Seventeen variants of a nanobody against a Gfo/Idh/MocA family protein

The target is a Gfo/Idh/MocA family protein from Pseudomonadota, possibly one domain of a longer chain. The binder is a nanobody of 125 residues.

Target sequence: MTSDAVRIGVAGLGRAFMLMLPTFCADTRVRLVACAAPRAESRDAFEAEFGGTGYSDVEAMAADPEVEAIYVATPHQMHAEHVE
Starting nanobody sequence: QVQLQESGGGLVQAGGSLRLSCAASGRTDFIFQMGWFRQAPGKEREFVAAISAIRGNTKYVDSVKGRFTISRDNSKNTVYLEMNSLKPEDTAVYYCGASEEFISIDYFSATVDYWGQGTQVTVSS

Backbone model:
Amino acid sequence: MTSDAVRIGVAGLGRAFMLMLPTFCADTRVRLVACAAPRAESRDAFEAEFGGTGYSDVEAMAADPEVEAIYVATPHQMHAEHVE
Amino acid sequence: QVQLQESGGGLVQAGGSLRLSCAASGRTDFIFQMGWFRQAPGKEREFVAAISAIRGNTKYVDSVKGRFTISRDNSKNTVYLEMNSLKPEDTAVYYCGASEEFISIDYFSATVDYWGQGTQVTVSS
Repeated sequence: MTSDAVRIGVAGLGRAFMLMLPTFCADTRVRLVACAAPRAESRDAFEAEFGGTGYSDVEAMAADPEVEAIYVATPHQMHAEHVE
Repeated sequence: QVQLQESGGGLVQAGGSLRLSCAASGRTDFIFQMGWFRQAPGKEREFVAAISAIRGNTKYVDSVKGRFTISRDNSKNTVYLEMNSLKPEDTAVYYCGASEEFISIDYFSATVDYWGQGTQVTVSS
């Protein structure tokens, strides 16, 4: 399988993230590989649904070489920041 | 706000089967997990089964494993509980629950935000 999907780390697993779930699941050009969130229970849910690695903070996630870009899930504005 | 409507309860002889349905309506965009609980007279409500939205991960209470199956039709925002090999001790009011928390299924029973009205299941010997 040749992958041209962007490997995304998600910062925040709250309501803004949940609004994006249909988009993340439908878009084959995006692959979720990591998340950063304070609750282990939410990180466990992310790993169960998407795989990848959960982090307790964004800085640790940004250091993960699998993460090409970070999507910051906020309630009013959705945006992604390129890692590097 | 979300409304949950159960259906499919009734009276059945021991060894029989029933299929419960729970349809979610309203603002369902945030519903991640749905499941079933039951309450027999004089008992506390107990968890029965749950299922997650994306992968369909499931969890069951031990007393129903192998007899009950939970499933989900996301296009209809509906969950089902197929109950086979019913026993008199399965007699209870069955409640549908839904959670807006993005959290491990192991924590579902502590995170239910919405409840249905309940549907009676009576298993006669």

The site on the target is mostly helical. One stretch runs from Leu13 to Leu21 with Cys25 close by, and a second runs from Glu41 to Phe50, with Arg39 in a loop just before it. Greasy side chains such as Leu13, Phe17, Met18 and Phe46 sit among the acidic Glu41, Asp44 and Glu49. The starting nanobody meets this surface with all three of its binding loops, CDR1, CDR2 and CDR3. Residues are numbered straight along each chain, not by an antibody scheme.

Every verdict on binding here rests on a computed score for a predicted interface, and the structures are modelled too; nothing has been measured. Each variant is compared with the incumbent, the best design so far, and takes its place only if it is predicted to bind better.

What happens to affinity for the target when Asn57Arg and Ile103Gly are introduced into the binder?
Prediction: Affinity falls sharply. In the incumbent, Asn57 in CDR2 hydrogen-bonds to target Glu49, and Ile103 in CDR3 rests against target Glu41. With both replaced, the model finds no reliable placement for the binder, so there are no new contacts to read. Glycine has no side chain to fill isoleucine's place, which may be part of the problem, but the two replacements were made together and neither can be blamed alone. The incumbent stays.

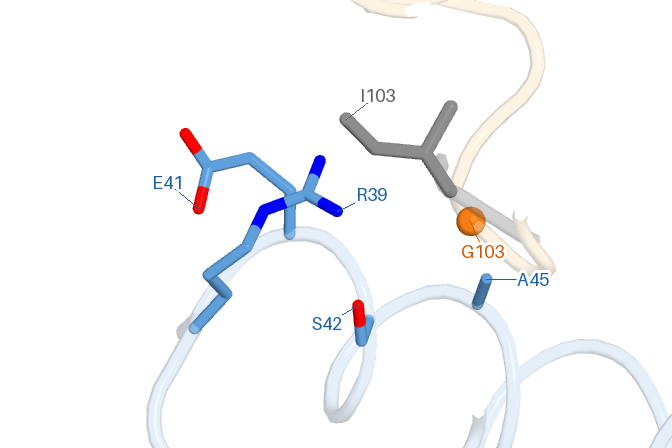
Ile103Gly in close-up, with the old side chain in gray, the new residue in orange and target residues Arg39, Glu41, Ser42 and Ala45 in blue. Each close-up shows one of several predicted models, with close polar atoms joined by dashes; the text follows the consensus of the predictions, so the two can differ.

Could you kindly advise me whether Gln33Ser, Ile54Val and Asn57Ile together weaken or strengthen the grip of this binder on the target?
Prediction: They strengthen it. Position 33, in CDR1, has no steady contact with the target before or after. In CDR2, Val54 keeps isoleucine's contacts with target Leu21, Cys25, Glu49 and Phe50, and its backbone gains a hydrogen bond to Glu49. Ile57 gives up asparagine's hydrogen bond to Glu49 but now lies against target Ala48 and Glu49. A nonpolar side chain plausibly suits the alanine there, though the gain belongs to the trio as a whole. This variant becomes the incumbent.

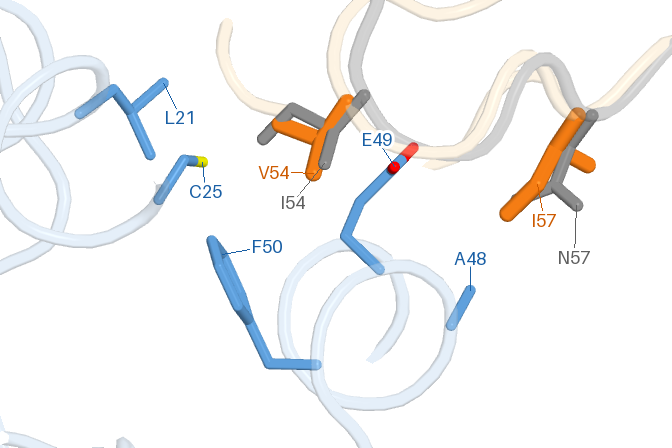
Ile54Val and Asn57Ile beside target residues Leu21, Cys25, Ala48, Glu49 and Phe50.

Would you expect Phe30Tyr with Arg55Thr to help this binder engage the target?
Prediction: No, it should hinder engagement badly. Phe30 in CDR1 touches target Arg15 and Leu19. Arg55 in CDR2 does more: its backbone hydrogen-bonds to target Glu49, and its side chain lies against the same residue. The variant yields no trustworthy pose. Threonine is shorter and uncharged, so it cannot offer Glu49 what arginine does, and that may weigh heavily, but the effect of Phe30Tyr is not separated from it. The incumbent is kept.

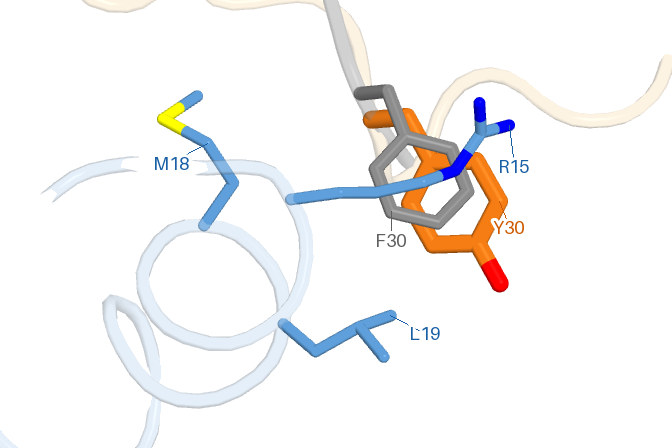
Phe30Tyr beside target residues Arg15, Met18 and Leu19.

Would Glu100Ser and Ser104Tyr strengthen how the binder grips the target?
Prediction: Yes, they strengthen binding. Both sit in CDR3. Glu100 forms a salt bridge with target Arg15, and Ser100 gives that up for a glancing contact with Met18. Ser104 pairs backbone to backbone with target Glu41; Tyr104 keeps that bond and adds contacts with Asp44, Ala45 and Ala48. Elsewhere, Val54 loses its contact with Leu21. The broad tyrosine surface probably outweighs the lost salt bridge, although the two changes were not tested apart. The variant is carried forward.

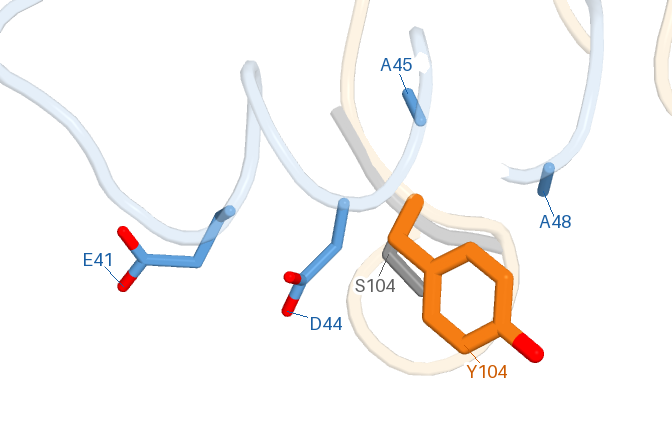
Ser104Tyr beside target residues Glu41, Asp44, Ala45 and Ala48.

Tell me whether Ser52Tyr, Arg55Pro and Phe102Asn leave the binder binding the target better or worse than the incumbent.
Prediction: Much worse. Ser52 in CDR2 hydrogen-bonds to target Glu49, as do both the backbone and the side chain of Arg55. Phe102 in CDR3 reaches target Leu13, Phe17, Met18, Leu21, Ala45, Phe46 and Glu49, and its backbone bonds to Ser42. No dependable pose survives the three replacements. Asparagine is small and polar, a poor match for so greasy a set of neighbors, but three contact positions changed at once and the blame cannot be divided. The incumbent remains.

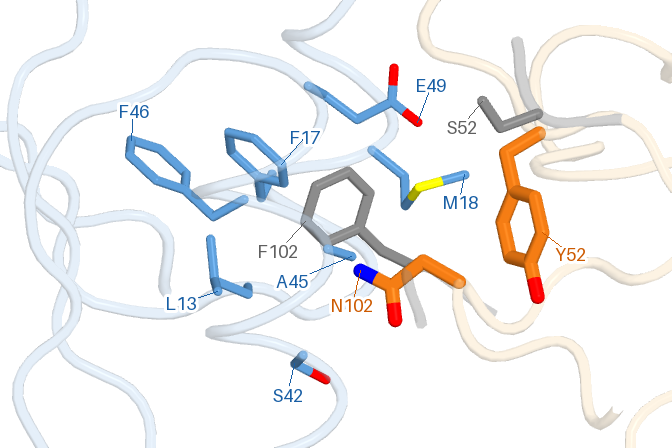
Phe102Asn and Ser52Tyr, laid onto the earlier design's pose, with target residues Leu13, Phe17, Met18, Ser42, Ala45, Phe46 and Glu49.

Does the pair Ile103Arg and Tyr107Lys weaken or strengthen binding to the target?
Prediction: It weakens it, and by a wide margin. Both residues are in CDR3. Ile103 lies against target Arg39 and Glu41, and Tyr107 also touches Glu41. The two new positive charges might have been expected to suit that glutamate, yet the model reaches no reliable pose. An arginine at 103 would also come near target Arg39, a likely source of repulsion, though this remains a guess. The variant is dropped.

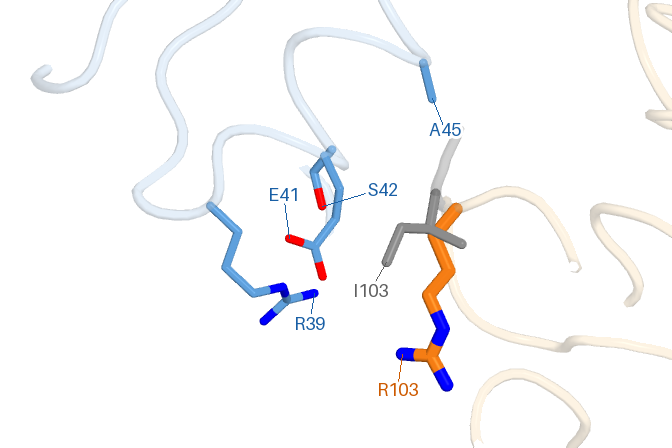
Ile103Arg beside target residues Arg39, Glu41, Ser42 and Ala45.

What happens to affinity for the target when Arg55Lys, Phe102Leu and Tyr104Glu are introduced into the binder?
Prediction: Affinity falls steeply. Arg55 is bound to target Glu49, Phe102 sits among the greasy residues around Phe17 and Phe46, and Tyr104 covers Asp44, Ala45 and Ala48. Again there is no confident placement. A glutamate at 104 would put negative charge near target Asp44 and Glu41, which is likely unfavorable. Lysine keeps the charge at 55 and leucine stays nonpolar at 102, so how much each of those costs is unclear. The incumbent holds its place.

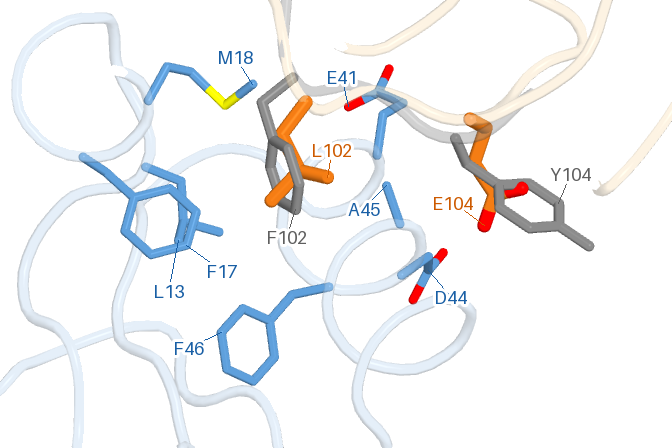
Phe102Leu and Tyr104Glu beside target residues Leu13, Phe17, Met18, Glu41, Asp44, Ala45 and Phe46.

Could you kindly advise me whether Phe30Arg with Tyr104Leu weakens or strengthens the grip of this binder on the target?
Prediction: It weakens it, plainly but without the collapse of a lost pose. Phe30, which touched target Arg15 and Leu19, becomes an arginine close to Arg15, and the two like charges probably repel. Leu104 still touches Asp44 and Ala45 but loses Ala48 and the backbone bond to Glu41. Phe102 also loses its contact with Leu21 and its backbone bond to Ser42, and Tyr107 loses Glu41. The incumbent is unchanged.

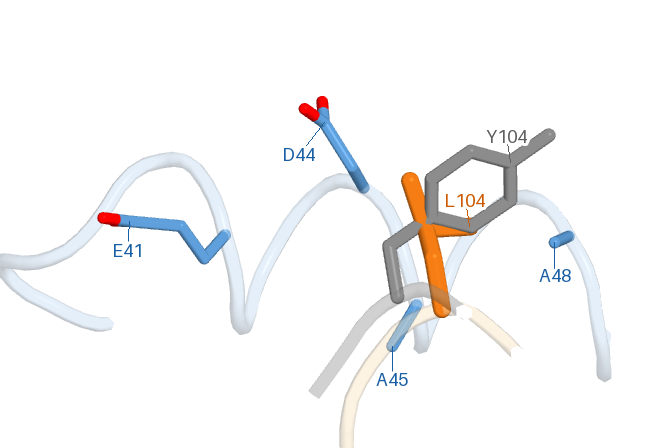
Tyr104Leu beside target residues Glu41, Asp44, Ala45 and Ala48.

Would you expect Phe102His and Tyr104Phe to help this binder engage the target?
Prediction: No, they should hinder it severely. The incumbent's Phe102 and Tyr104 are neighboring CDR3 anchors, the first among target Leu13, Phe17, Met18 and Phe46, the second over Asp44, Ala45 and Ala48. The variant has no reliable pose. Histidine is aromatic but more polar than phenylalanine, which may fit this greasy setting poorly. Tyr104Phe removes only a hydroxyl, and its own effect cannot be read from the pair. The incumbent stays.

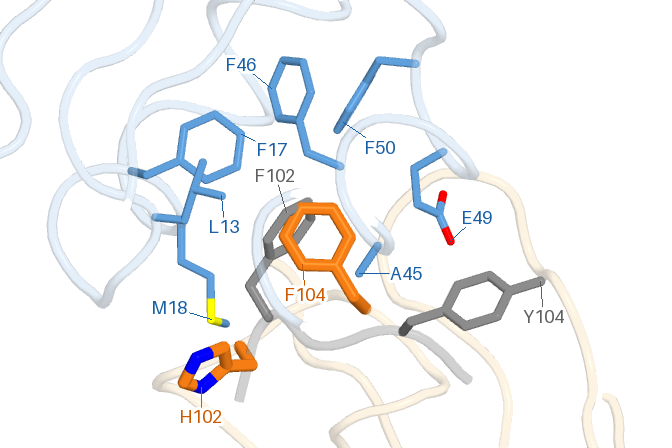
Phe102His and Tyr104Phe beside target residues Leu13, Phe17, Met18, Ala45, Phe46, Glu49 and Phe50.

Would Asp29Asn, Ser52Gly and Gly56Pro strengthen how the binder grips the target?
Prediction: No, they weaken the grip greatly. Asp29 in CDR1 only grazes target Met18 and Leu19, and Gly56 in CDR2 only grazes Glu49. Ser52 is the firmer contact, with its hydrogen bond to Glu49. Glycine has no side chain to make that bond, and proline stiffens a backbone, so either change could disturb CDR2. With no dependable pose, the contacts cannot say which matters. The variant is set aside.

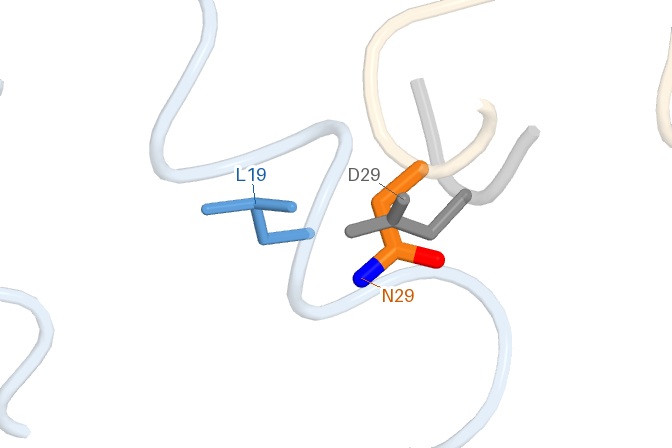
Asp29Asn beside target residue Leu19.

Tell me whether Val54Thr, Arg55Met and Ser100Phe leave the binder binding the target better or worse than the incumbent.
Prediction: Far worse. Val54 lies against target Cys25, Glu49 and Phe50, with a backbone bond to Glu49. Arg55 holds Glu49 through both backbone and side chain, while Ser100 barely reaches Met18. The model cannot place the variant with confidence. Methionine has no charge to set against Glu49, a probable loss, but the other two changes may contribute as well. The incumbent carries on.

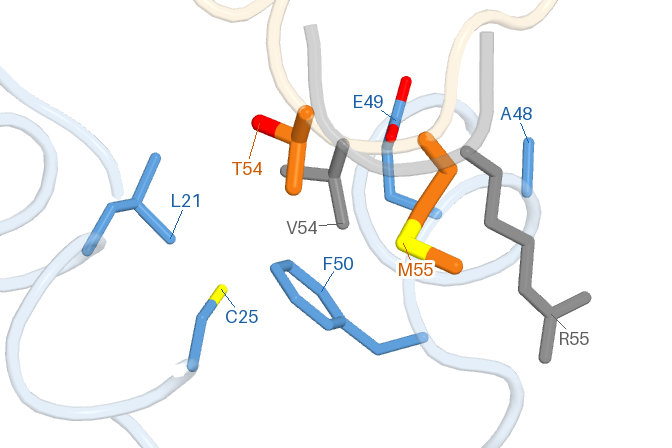
Val54Thr and Arg55Met beside target residues Leu21, Cys25, Ala48, Glu49 and Phe50.

Does Ser100Phe together with Phe102His weaken or strengthen binding to the target?
Prediction: It weakens it heavily. Ser100 has only a slight contact with target Met18, whereas Phe102 spans target residues from Leu13 to Glu49. No trustworthy pose emerges. The swap puts a bulky aromatic at a lightly used position and a more polar ring at a greasy one, and both may hurt. The result does not separate them. The incumbent is retained.

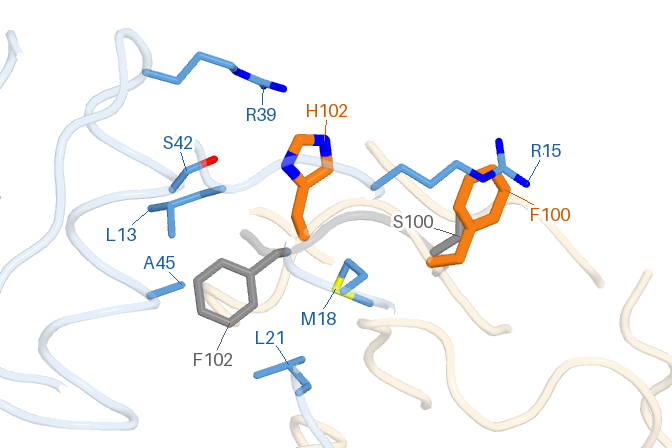
Phe102His and Ser100Phe, laid onto the earlier design's pose, with target residues Leu13, Arg15, Met18, Leu21, Arg39, Ser42 and Ala45.

What happens to affinity for the target when Phe32Ala and Phe102Leu are introduced into the binder?
Prediction: Affinity drops a long way. Phe32 in CDR1 covers target Met18 and Glu49, and Phe102 in CDR3 also touches both. The variant has no confident pose. Two aromatic rings are gone from the same neighborhood, and the smaller side chains likely leave much of that surface uncovered. Which loss costs more is unknown. The incumbent is not replaced.

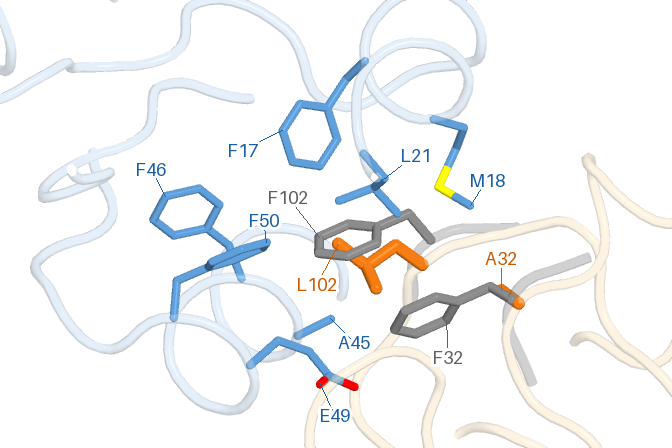
Phe102Leu and Phe32Ala beside target residues Phe17, Met18, Leu21, Ala45, Phe46, Glu49 and Phe50.

Could you kindly advise me whether Phe32Tyr with Ser109Ala weakens or strengthens the grip of this binder on the target?
Prediction: It strengthens it. Tyr32 keeps phenylalanine's contacts with target Met18 and Glu49 and adds a hydrogen bond to Glu49. Position 109, in CDR3, has no steady contact in either version. Val54 regains Leu21, and Ile103 gains Ser42. A tyrosine offers both a ring and a polar group, which suits a methionine beside a glutamate, so the new bond is a reasonable explanation, if not an isolated one. This variant is the new incumbent.

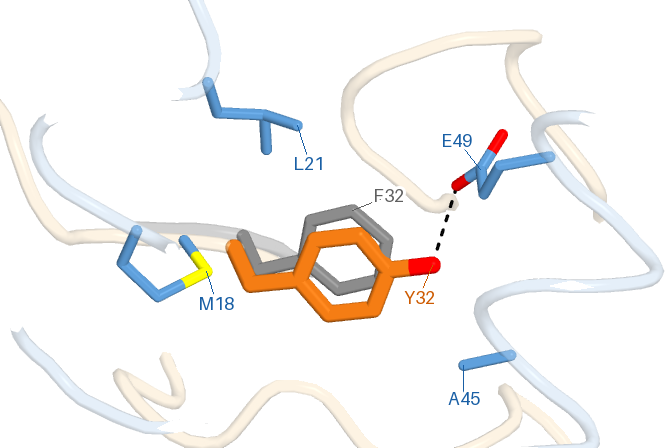
Phe32Tyr beside target residues Met18, Leu21, Ala45 and Glu49.

Would you expect Ile57Phe and Ile103Leu to help this binder engage the target?
Prediction: No, they should hinder engagement strongly. Yet the listed contacts do not change: Phe57 still touches target Ala48 and Glu49, and Leu103 still touches Arg39, Glu41 and Ser42. The contacts therefore give no explanation. Differences in side-chain shape or fit are possible, but nothing here shows them. The incumbent stands.

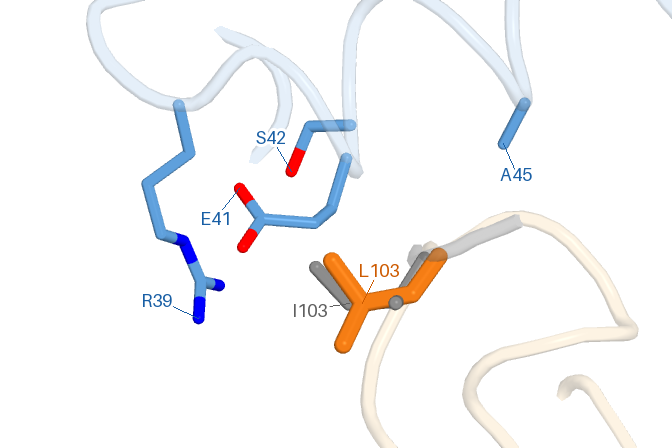
Ile103Leu beside target residues Arg39, Glu41, Ser42 and Ala45.

Would Arg55Phe, Phe102Leu and Ile103Tyr strengthen how the binder grips the target?
Prediction: No, they weaken it drastically. All three positions are working contacts: Arg55 on target Glu49, Phe102 among the greasy residues, and Ile103 on Arg39, Glu41 and Ser42. The model offers no reliable pose. Phenylalanine at 55 cannot replace arginine's charge beside Glu49, which is probably costly, but the three effects are tangled together. The variant is not carried forward.

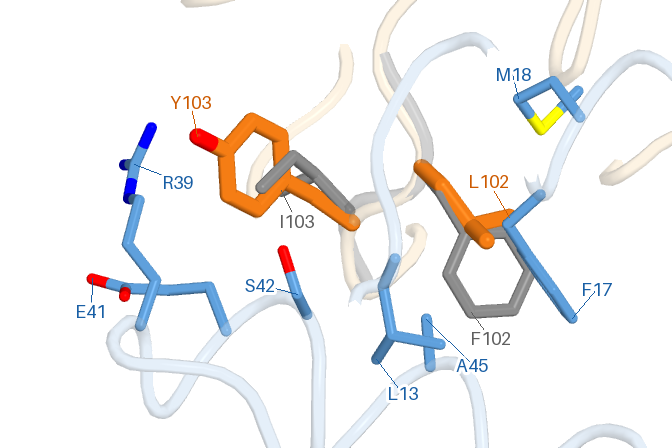
Phe102Leu and Ile103Tyr, laid onto the earlier design's pose, with target residues Leu13, Phe17, Met18, Arg39, Glu41, Ser42 and Ala45.

Tell me whether Tyr104Asp and Tyr107Ile leave the binder binding the target better or worse than the incumbent.
Prediction: Worse, by a clear but not extreme margin. Asp104 keeps the backbone pairing with target Glu41 but loses Ala45 and Ala48, and its negative charge now sits close to Asp44, a likely repulsion. Ile107 still touches Glu41. Val54 gains a backbone bond to Glu49, while Ile103 loses Ser42. The incumbent is unchanged.

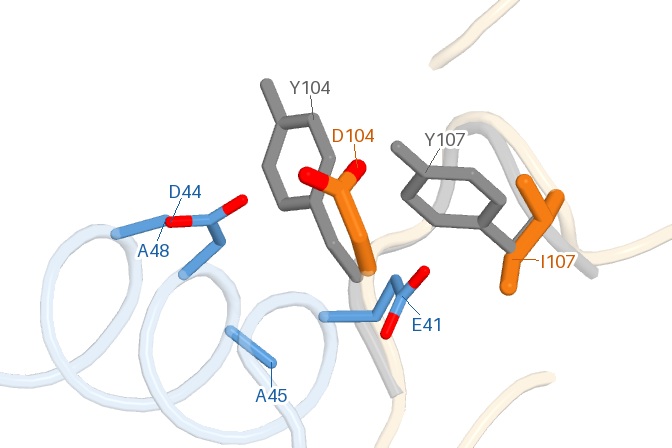
Tyr104Asp and Tyr107Ile beside target residues Glu41, Asp44, Ala45 and Ala48.

The best design overall is therefore the one that gained Phe32Tyr and Ser109Ala, on top of Gln33Ser, Ile54Val, Asn57Ile, Glu100Ser and Ser104Tyr. It is predicted to bind far better than the starting nanobody.

Final nanobody sequence: QVQLQESGGGLVQAGGSLRLSCAASGRTDFIYSMGWFRQAPGKEREFVAAISAVRGITKYVDSVKGRFTISRDNSKNTVYLEMNSLKPEDTAVYYCGASSEFIYIDYFAATVDYWGQGTQVTVSS

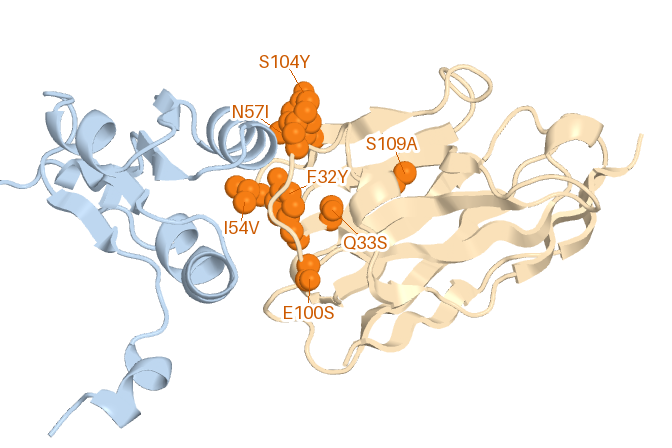
The whole final complex, with the target in pale blue, the binder in pale orange and the side chains that differ from the start as orange spheres.

What does this target want from a binder? The predictions favor a large, nonpolar aromatic at 102, set among target Leu13, Phe17, Met18, Ala45 and Phe46. Asparagine, leucine and histidine all appear only in variants that fare far worse, though always with other changes. They also favor tyrosine at 104, over Asp44, Ala45 and Ala48. Acidic residues there come with losses, and so does leucine; phenylalanine was tried only alongside a change at 102, so its verdict is open.

Target Glu49 is the polar center of the site. The predictions favor meeting it with Tyr32, Ser52 and Arg55. No replacement for Arg55 does well, not even lysine, but none was tried alone. Nearby, small or medium nonpolar side chains look best: valine at 54, and isoleucine at 57 against Ala48.

Isoleucine at 103 is worth keeping beside Arg39, Glu41 and Ser42, since glycine, arginine, leucine and tyrosine all accompany large predicted losses, again in combinations. Glu101, never changed, holds a salt bridge to Arg39 in the final model. Tyr107 touches Glu41, and its replacements come only with losing variants. Position 100 appears to tolerate serine, while phenylalanine there accompanies failure twice.

The predictions advise against placing positive charge near target Arg15 or negative charge near Asp44, and against trimming the aromatics that cover Met18. Because every variant changed at least two residues, these are leanings to test one replacement at a time, not settled rules.